Client: The target is the ribonuclease P protein component from unclassified Elusimicrobiota: MTEGLGFGPDARLLDRADFRAVFKEGKKTVGKWLILWHRAGPADRAPRLGLSVSSKVGGAVRRNRLKRLLRETFRLRRAQLAEGLSVVAYPRPGCPWTSRADAERDFLELLKRAGLLRA

The starting minibinder is: GSVALELDGKPVYLIKFGNYLIASTLKDNVVTVTLEKVTKEKLEEYKKLSEESFEKLSDELQDIIRDAAFELHAEANLTVGESKTVKVKLPD

The predicted pose of the binder on its target:
Amino acid sequence: MTEGLGFGPDARLLDRADFRAVFKEGKKTVGKWLILWHRAGPADRAPRLGLSVSSKVGGAVRRNRLKRLLRETFRLRRAQLAEGLSVVAYPRPGCPWTSRADAERDFLELLKRAGLLRA
Amino acid sequence: GSVALELDGKPVYLIKFGNYLIASTLKDNVVTVTLEKVTKEKLEEYKKLSEESFEKLSDELQDIIRDAAFELHAEANLTVGESKTVKVKLPD
Repeated sequence: MTEGLGFGPDARLLDRADFRAVFKEGKKTVGKWLILWHRAGPADRAPRLGLSVSSKVGGAVRRNRLKRLLRETFRLRRAQLAEGLSVVAYPRPGCPWTSRADAERDFLELLKRAGLLRA
Repeated sequence: GSVALELDGKPVYLIKFGNYLIASTLKDNVVTVTLEKVTKEKLEEYKKLSEESFEKLSDELQDIIRDAAFELHAEANLTVGESKTVKVKLPD
């Protein structure tokens, strides 16, 4: 179902209003193995992550692994993200990630391209 | 062509991903979610018609439709008037 719910204390998830705002006002940045939809928000709000992981990437084990890689990457890089950022991450079918470093490379590439890293 | 959304006989629209309209219906425990590429003129027309009906849906239906909408939009490369559809059976 919706995969942006439930993180440890170091991460924040998109709520329904956040997802709706990304829907209506967000921008899309497309990479080889990852797509991000993202929207700026209030400067005093921490960045938040939503996940959209298709069954086309594989079975439950594969989907949960990709979710974990993205959550870990987000948690470790959260301080470097633009204030107020809402981002929905979608690993594309065929995504070959086997490590957090793979996910991090692709995540940071798109964030840099979209201007979503702190100055 | 137009996208018709019906939930218990009432259309449900969820507006936007740029120039796309997301439309959904529920019939026989199956949610049908359609992404259509529309003109800017059509997008503005649909904004007036139905966003209220999406907000009245249960949280579960909103989540299902939103997840399907991201899935559909992720790989979309449609021309105006084309659409893509997924069907989602409601959980037991």

Consultant: Every structure and binding outcome here is a computed prediction, and none comes from a measurement.

Client: Binder E51 and D59 form salt bridges with target K24 and R16, respectively. Is E51→A with D59→Q a predicted improvement or a regression?

Consultant: A predicted regression. A51 only grazes K24, and Q59 rests against R16 without pairing charges. These basic target residues probably favour acidic partners, though the two losses cannot be weighed separately.

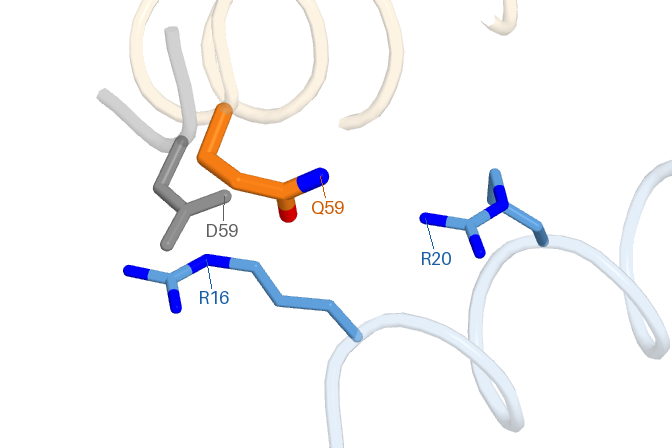
D59→Q near target R16 and R20, with the old side chain gray, the new one orange and target residues blue. The close-ups each come from a single predicted structure, whose polar contacts are dashed; some don't hold up in repeat predictions, and the text doesn't count them.

Client: E71, in the binder's second helix, hydrogen-bonds to target S54. True or false: E71→D would boost predicted affinity.

Consultant: False; predicted affinity stays about level. D71 keeps that bond and adds a hydrogen bond to target Y90 and a salt bridge with K56. Either acid seems to suit this polar spot, and the starting design remains the template.

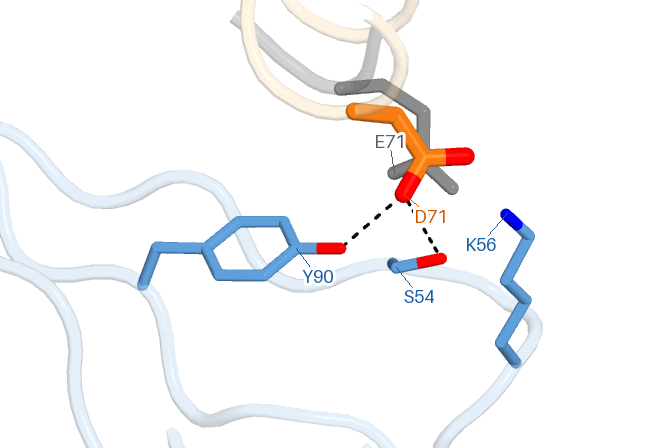
E71→D beside target S54, K56 and Y90.

Client: In the same helix, R66 lies against target F19 and F23 near the like-charged R16, and D67 brushes M1 and S52. A74 touches target W37 and Y90 and makes a backbone hydrogen bond with K28. Do R66→I, D67→F and A74→L together favour binding?

Consultant: They strongly disfavour it in the prediction. I66 meets target R20 and F23, F67 meets F19, and L74 adds I35, but the binder shifts. The bond between binder H73 and target W37 goes, as does the salt bridge between binder E75 and target R92. Added bulk may disturb the helix's seating.

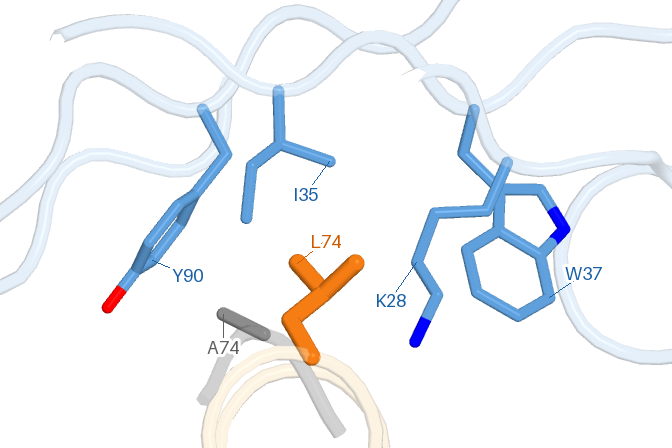
A74→L among target K28, I35, W37 and Y90.

Client: K16, in the binder's first strand, grazes target F23 and K24. Would K16→Q with A74→R, at the alanine against target W37 and Y90, compromise the hold?

Consultant: Yes, the modelled hold weakens. Q16 leans on target K24. R74 hydrogen-bonds to Y90 but loses the backbone bond with K28 and brings positive charge near target K56 and R92, a plausible source of repulsion.

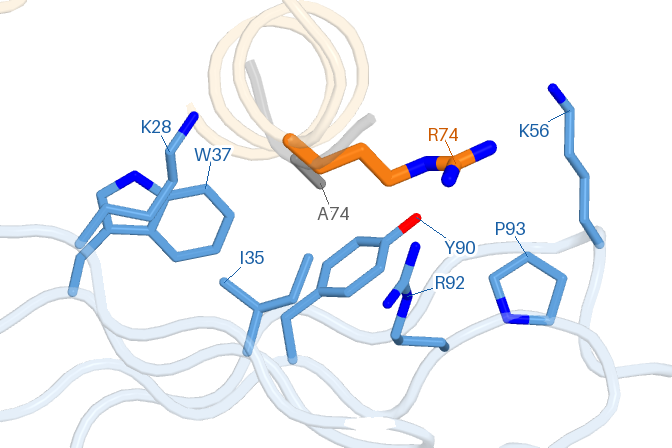
A74→R with target K28, I35, W37, K56, Y90, R92 and P93.

Client: Binder loop residue F17 touches target F23 and W37, F70 nestles among F19, V22, F23, W37 and V88, and E75 pairs with R92. How do F17→Y, F70→R and E75→Q affect the favourability of binding?

Consultant: It is predicted to fall sharply, with no reliable placement of the binder. Putting a charge in a hydrophobic pocket and removing a salt bridge could both contribute.

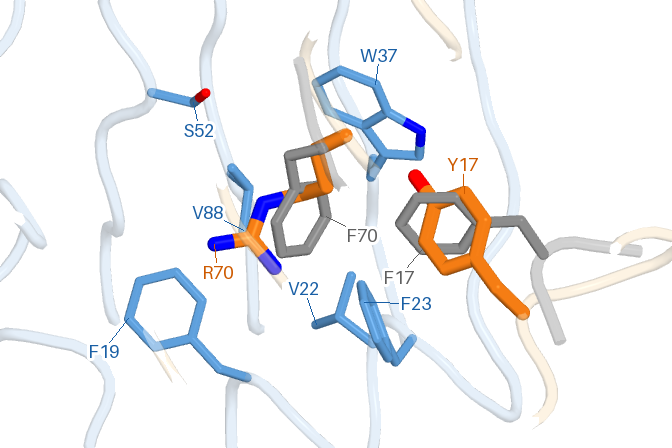
F70→R and F17→Y laid onto the earlier pose, with target F19, V22, F23, W37, S52 and V88.

Client: Binder K16 has only glancing contact with target F23 and K24. Is K16→G alone an improvement or a regression?

Consultant: A predicted improvement, and this variant becomes the template. G16 itself still makes little contact, but neighbouring F17 gains a backbone-to-backbone hydrogen bond with target F23. Glycine may let the loop settle closer, while also removing a positive charge near K24.

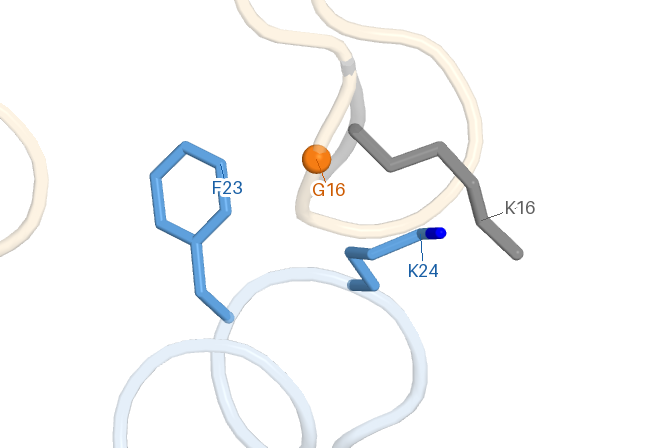
K16→G beside target F23 and K24.

Client: F17 now bonds to target F23 and touches W37, which A74 also contacts. True or false: F17→W with A74→N would boost affinity.

Consultant: False; predicted affinity drops steeply. W17 keeps only its packing against F23. N74 hydrogen-bonds to target W37 while binder H73 stops doing so, and position 74 loses its backbone bond with K28. The larger side chains may disrupt the arrangement around W37.

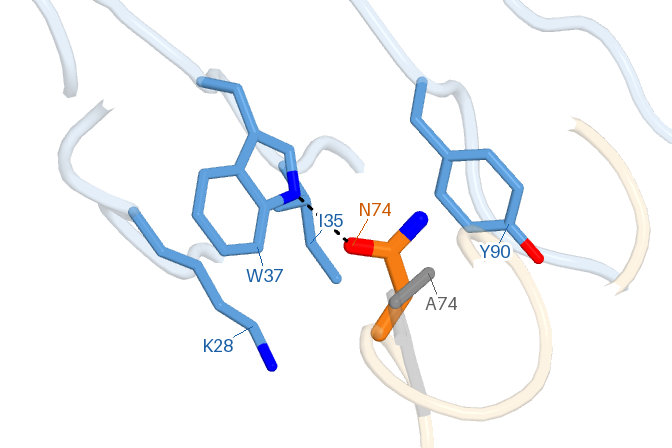
A74→N among target K28, I35, W37 and Y90.

Client: In this template, R66 rests on target F19, and A74 on W37 and Y90. Comment on whether R66→H with A74→E favours binding.

Consultant: The pair is predicted to disfavour it. H66 adds target F23, and E74 pairs with R92, but binder E75 loses that same partner and H73 loses its bonds to target K28 and W37. The new salt bridge seems merely to replace the old one, at a cost nearby.

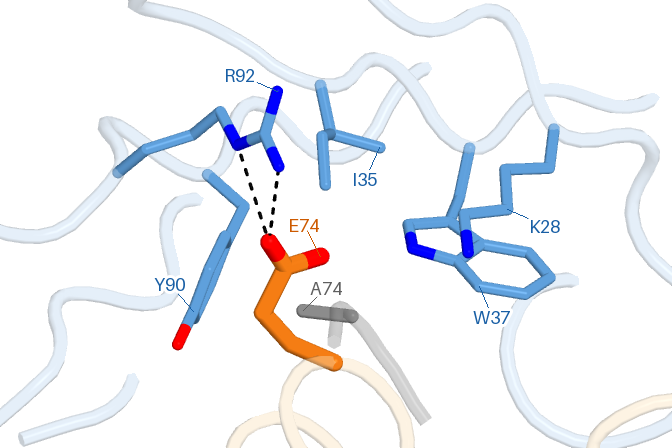
A74→E with target K28, I35, W37, Y90 and R92.

Client: F70 fills the target's hydrophobic pocket, while E71 contacts target S54, K56 and Y90. Would F70→S with E71→L compromise the hold?

Consultant: Yes, severely, in the prediction. S70 hardly reaches F23, and L71 hardly reaches S54. The binder moves, losing salt bridges with target R16 and R20. Serine is probably too small for the pocket, and leucine cannot make the acid's polar bonds.

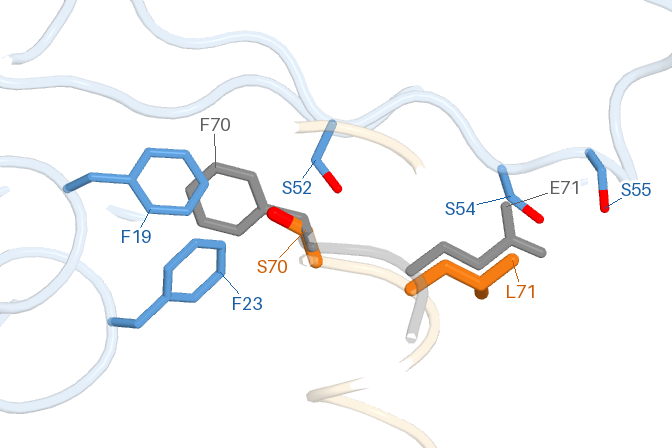
F70→S and E71→L near target F19, F23, S52, S54 and S55, with the old binder laid onto the new pose.

Client: G16 skims target F23 and K24, and E75 pairs with R92. What do G16→F and E75→V do to the favourability of binding?

Consultant: The computed favourability plunges, and no dependable complex emerges. A ring may crowd the strand's approach, and valine cannot form the salt bridge; either could be responsible.

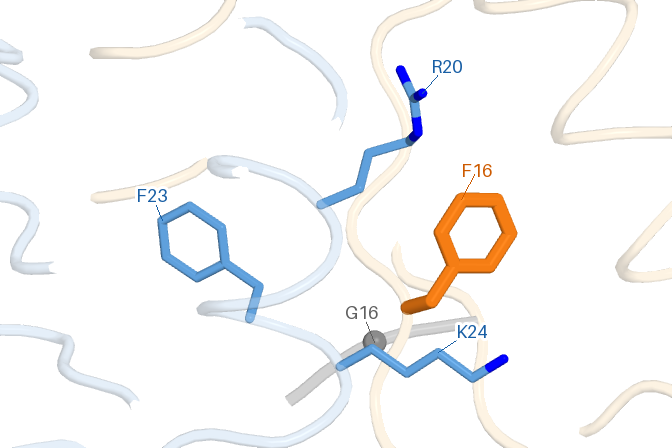
G16→F near target R20, F23 and K24.

Client: F17 lies against target F23 and W37, while H73 hydrogen-bonds to W37 and both touches and backbone-bonds with K28. Is F17→G with H73→Q an improvement or a regression?

Consultant: A large predicted regression. G17 makes backbone bonds with target F23 and K24, and Q73 keeps the bond with K28, but neither engages W37. Losing both contacts with that tryptophan may be the cost.

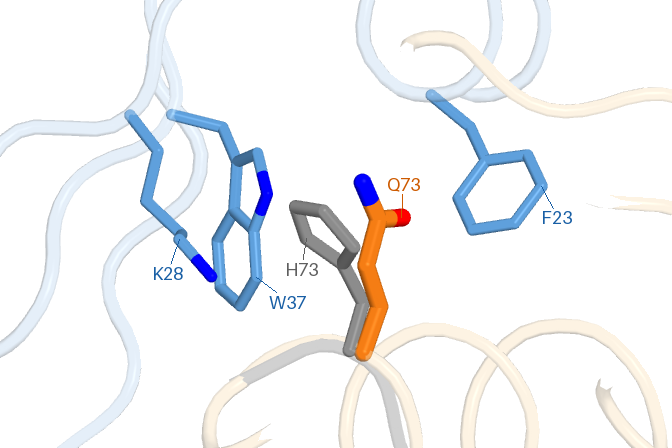
H73→Q beside target F23, K28 and W37.

Client: D67 brushes target S52, A74 touches W37 and Y90, and E75 pairs with R92. True or false: D67→V, A74→Q and E75→I would raise affinity.

Consultant: False; predicted affinity falls a long way, and the binder finds no convincing position. Removing two acids opposite a basic target may matter, but there are no trustworthy contacts to check.

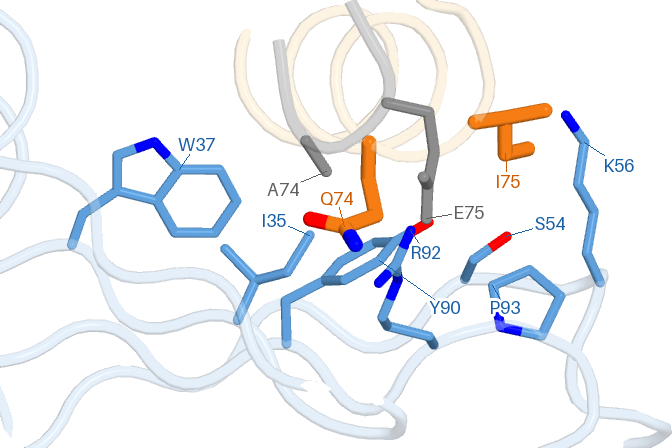
A74→Q and E75→I laid onto the earlier pose, with target I35, W37, S54, K56, Y90, R92 and P93.

Client: E75 sits in the loop after the second helix, paired with target R92. Does E75→S by itself favour or disfavour binding?

Consultant: It heavily disfavours predicted binding. S75 has no lasting target contact, and binder A74 loses its backbone bond with target K28. This isolates position 75 and suggests that its salt bridge pins down the end of the helix.

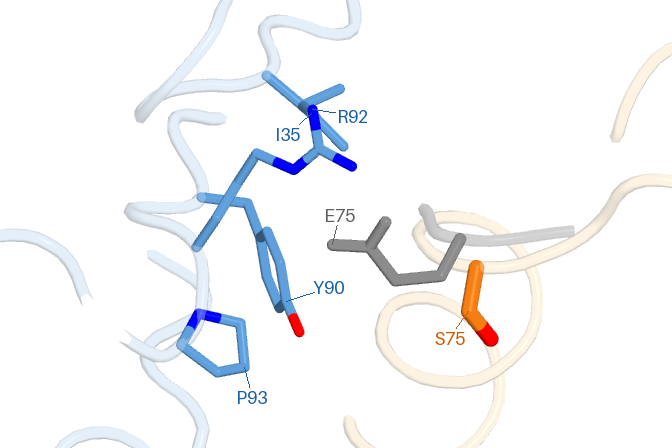
E75→S near target I35, Y90, R92 and P93.

Client: D67 makes only light contact with target S52, and A69 rests on F23. Would D67→L with A69→N compromise the hold?

Consultant: Yes, the expected hold is far weaker, with no credible bound arrangement. Asparagine may fit poorly against the aromatic ring, or D67 may matter in a way its sparse contacts do not explain.

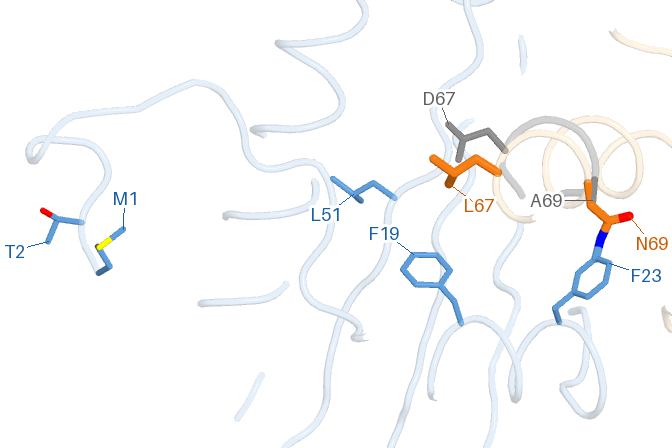
D67→L and A69→N with target M1, T2, F19, F23 and L51.

Client: R66 touches target F19, and F70 contacts F19, F23, W37 and V88. How is the favourability of binding affected by R66→I with F70→Y?

Consultant: It is predicted to rise, making this the new template. I66 lies against target F23. Y70 keeps the ring contacts and adds hydrogen bonds to the backbone of F19 and F23, although binder E71 loses its salt bridge with target K56. Both the added hydroxyl and the removal of a positive charge could help. I66 also appeared in a much poorer variant, so context matters.

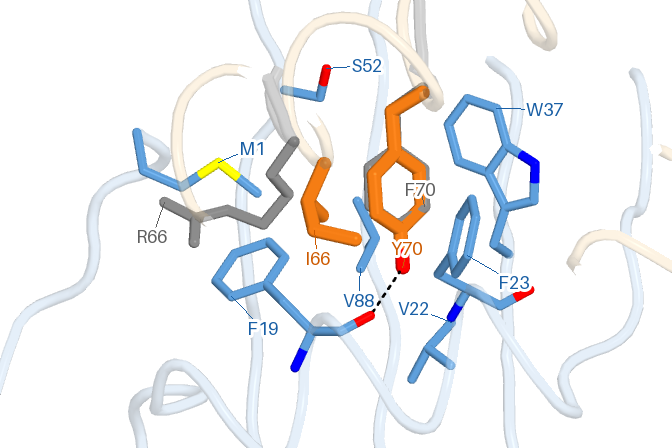
F70→Y and R66→I with target M1, F19, V22, F23, W37, S52 and V88.

Client: E75 still pairs with target R92. Is the similarly sized E75→Q an improvement or a regression?

Consultant: A large predicted regression. Q75 holds no stable contact, the binder shifts, and even distant contacts with target R20 and F23 disappear. Since glutamine keeps roughly the same shape, the negative charge appears to be what counts.

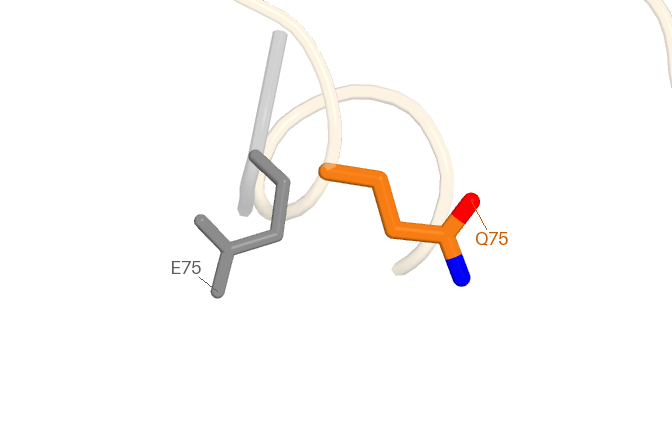
E75→Q with the old binder laid onto the new pose and no target residue near enough to draw.

Client: L14, in the first strand, touches target F23, D59 pairs with R16, and A74 meets W37 and Y90. True or false: L14→K, D59→E and A74→L would boost affinity.

Consultant: False; predicted affinity is much lower, and the binder's placement becomes uncertain. D59→E preserves the charge, so lysine beside F23 and extra bulk at 74 are the likelier suspects, though neither is isolated.

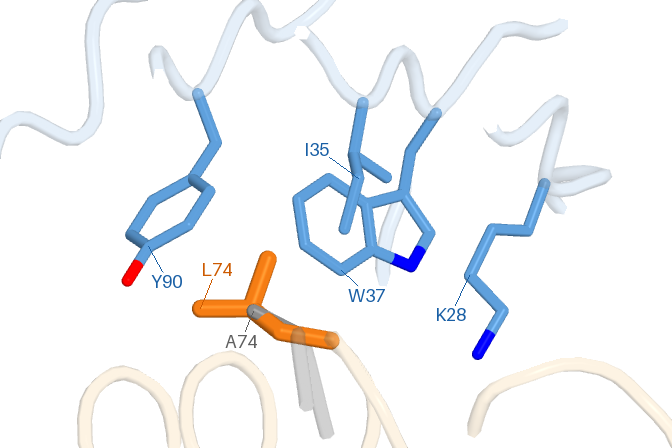
A74→L beside target K28, I35, W37 and Y90.

Client: F17 contacts target F23 and W37, F54 in the first helix lies on R20, and I66 touches F23. Comment on whether F17→G, F54→Y and I66→M favour binding.

Consultant: Together they favour predicted binding, and the variant becomes the template. G17 keeps the backbone bond with target F23, Y54 stays on R20, and M66 spans F19, R20 and F23. Binder L14 and E55 now pack against target R20, and I15 against K24. Flexible methionine may fit this surface better, but the credit cannot be divided. The ring at 17 seems dispensable here, which casts suspicion on H73→Q in the earlier G17 variant.

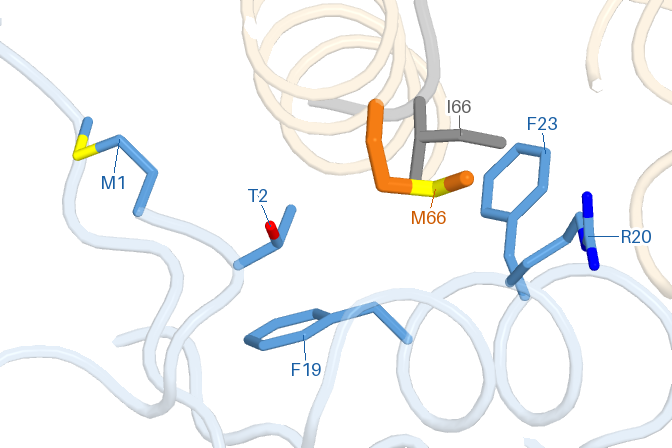
I66→M with target M1, T2, F19, R20 and F23.

Client: Which design is best overall?

Consultant: That last variant, which carries K16→G, F17→G, F54→Y, R66→M and F70→Y. It is predicted to bind far better than the start, with a confidently modelled interface: GSVALELDGKPVYLIGGGNYLIASTLKDNVVTVTLEKVTKEKLEEYKKLSEESYEKLSDELQDIIMDAAYELHAEANLTVGESKTVKVKLPD

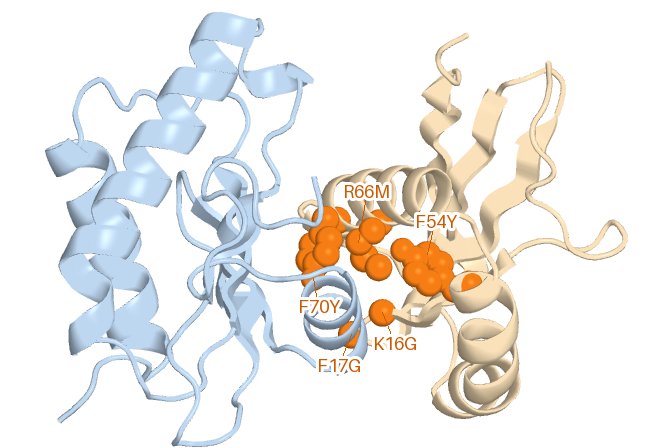
The whole final complex, with the target pale blue, the binder pale orange and side chains that differ from the start as orange spheres.

Client: What does this target want from a binder?

Consultant: The predictions favour a hydrophobic centre bordered by acids. Binder position 70 wants an aromatic ring among target F19, F23, W37 and V88, with tyrosine also bonding to the backbone. L14, M66 and A69 surround target F23 with nonpolar side chains, while H73 bonds to K28 and W37. Glycine at 16 appears to help the adjoining backbone reach F23.

The clearest requirement is negative charge at binder 75, opposite target R92. The best design also keeps E51 opposite target K24, E55 opposite R20, and D59 and D63 opposite R16. At 71, either acid serves near target S54.

The predictions argue against neutralising E75, or putting serine or arginine at 70. Every variant that enlarges A74 or makes D67 hydrophobic also fares worse, though always alongside other substitutions. Above all, they disfavour gaining new contacts at the expense of the existing bonds to target K28, W37 and R92.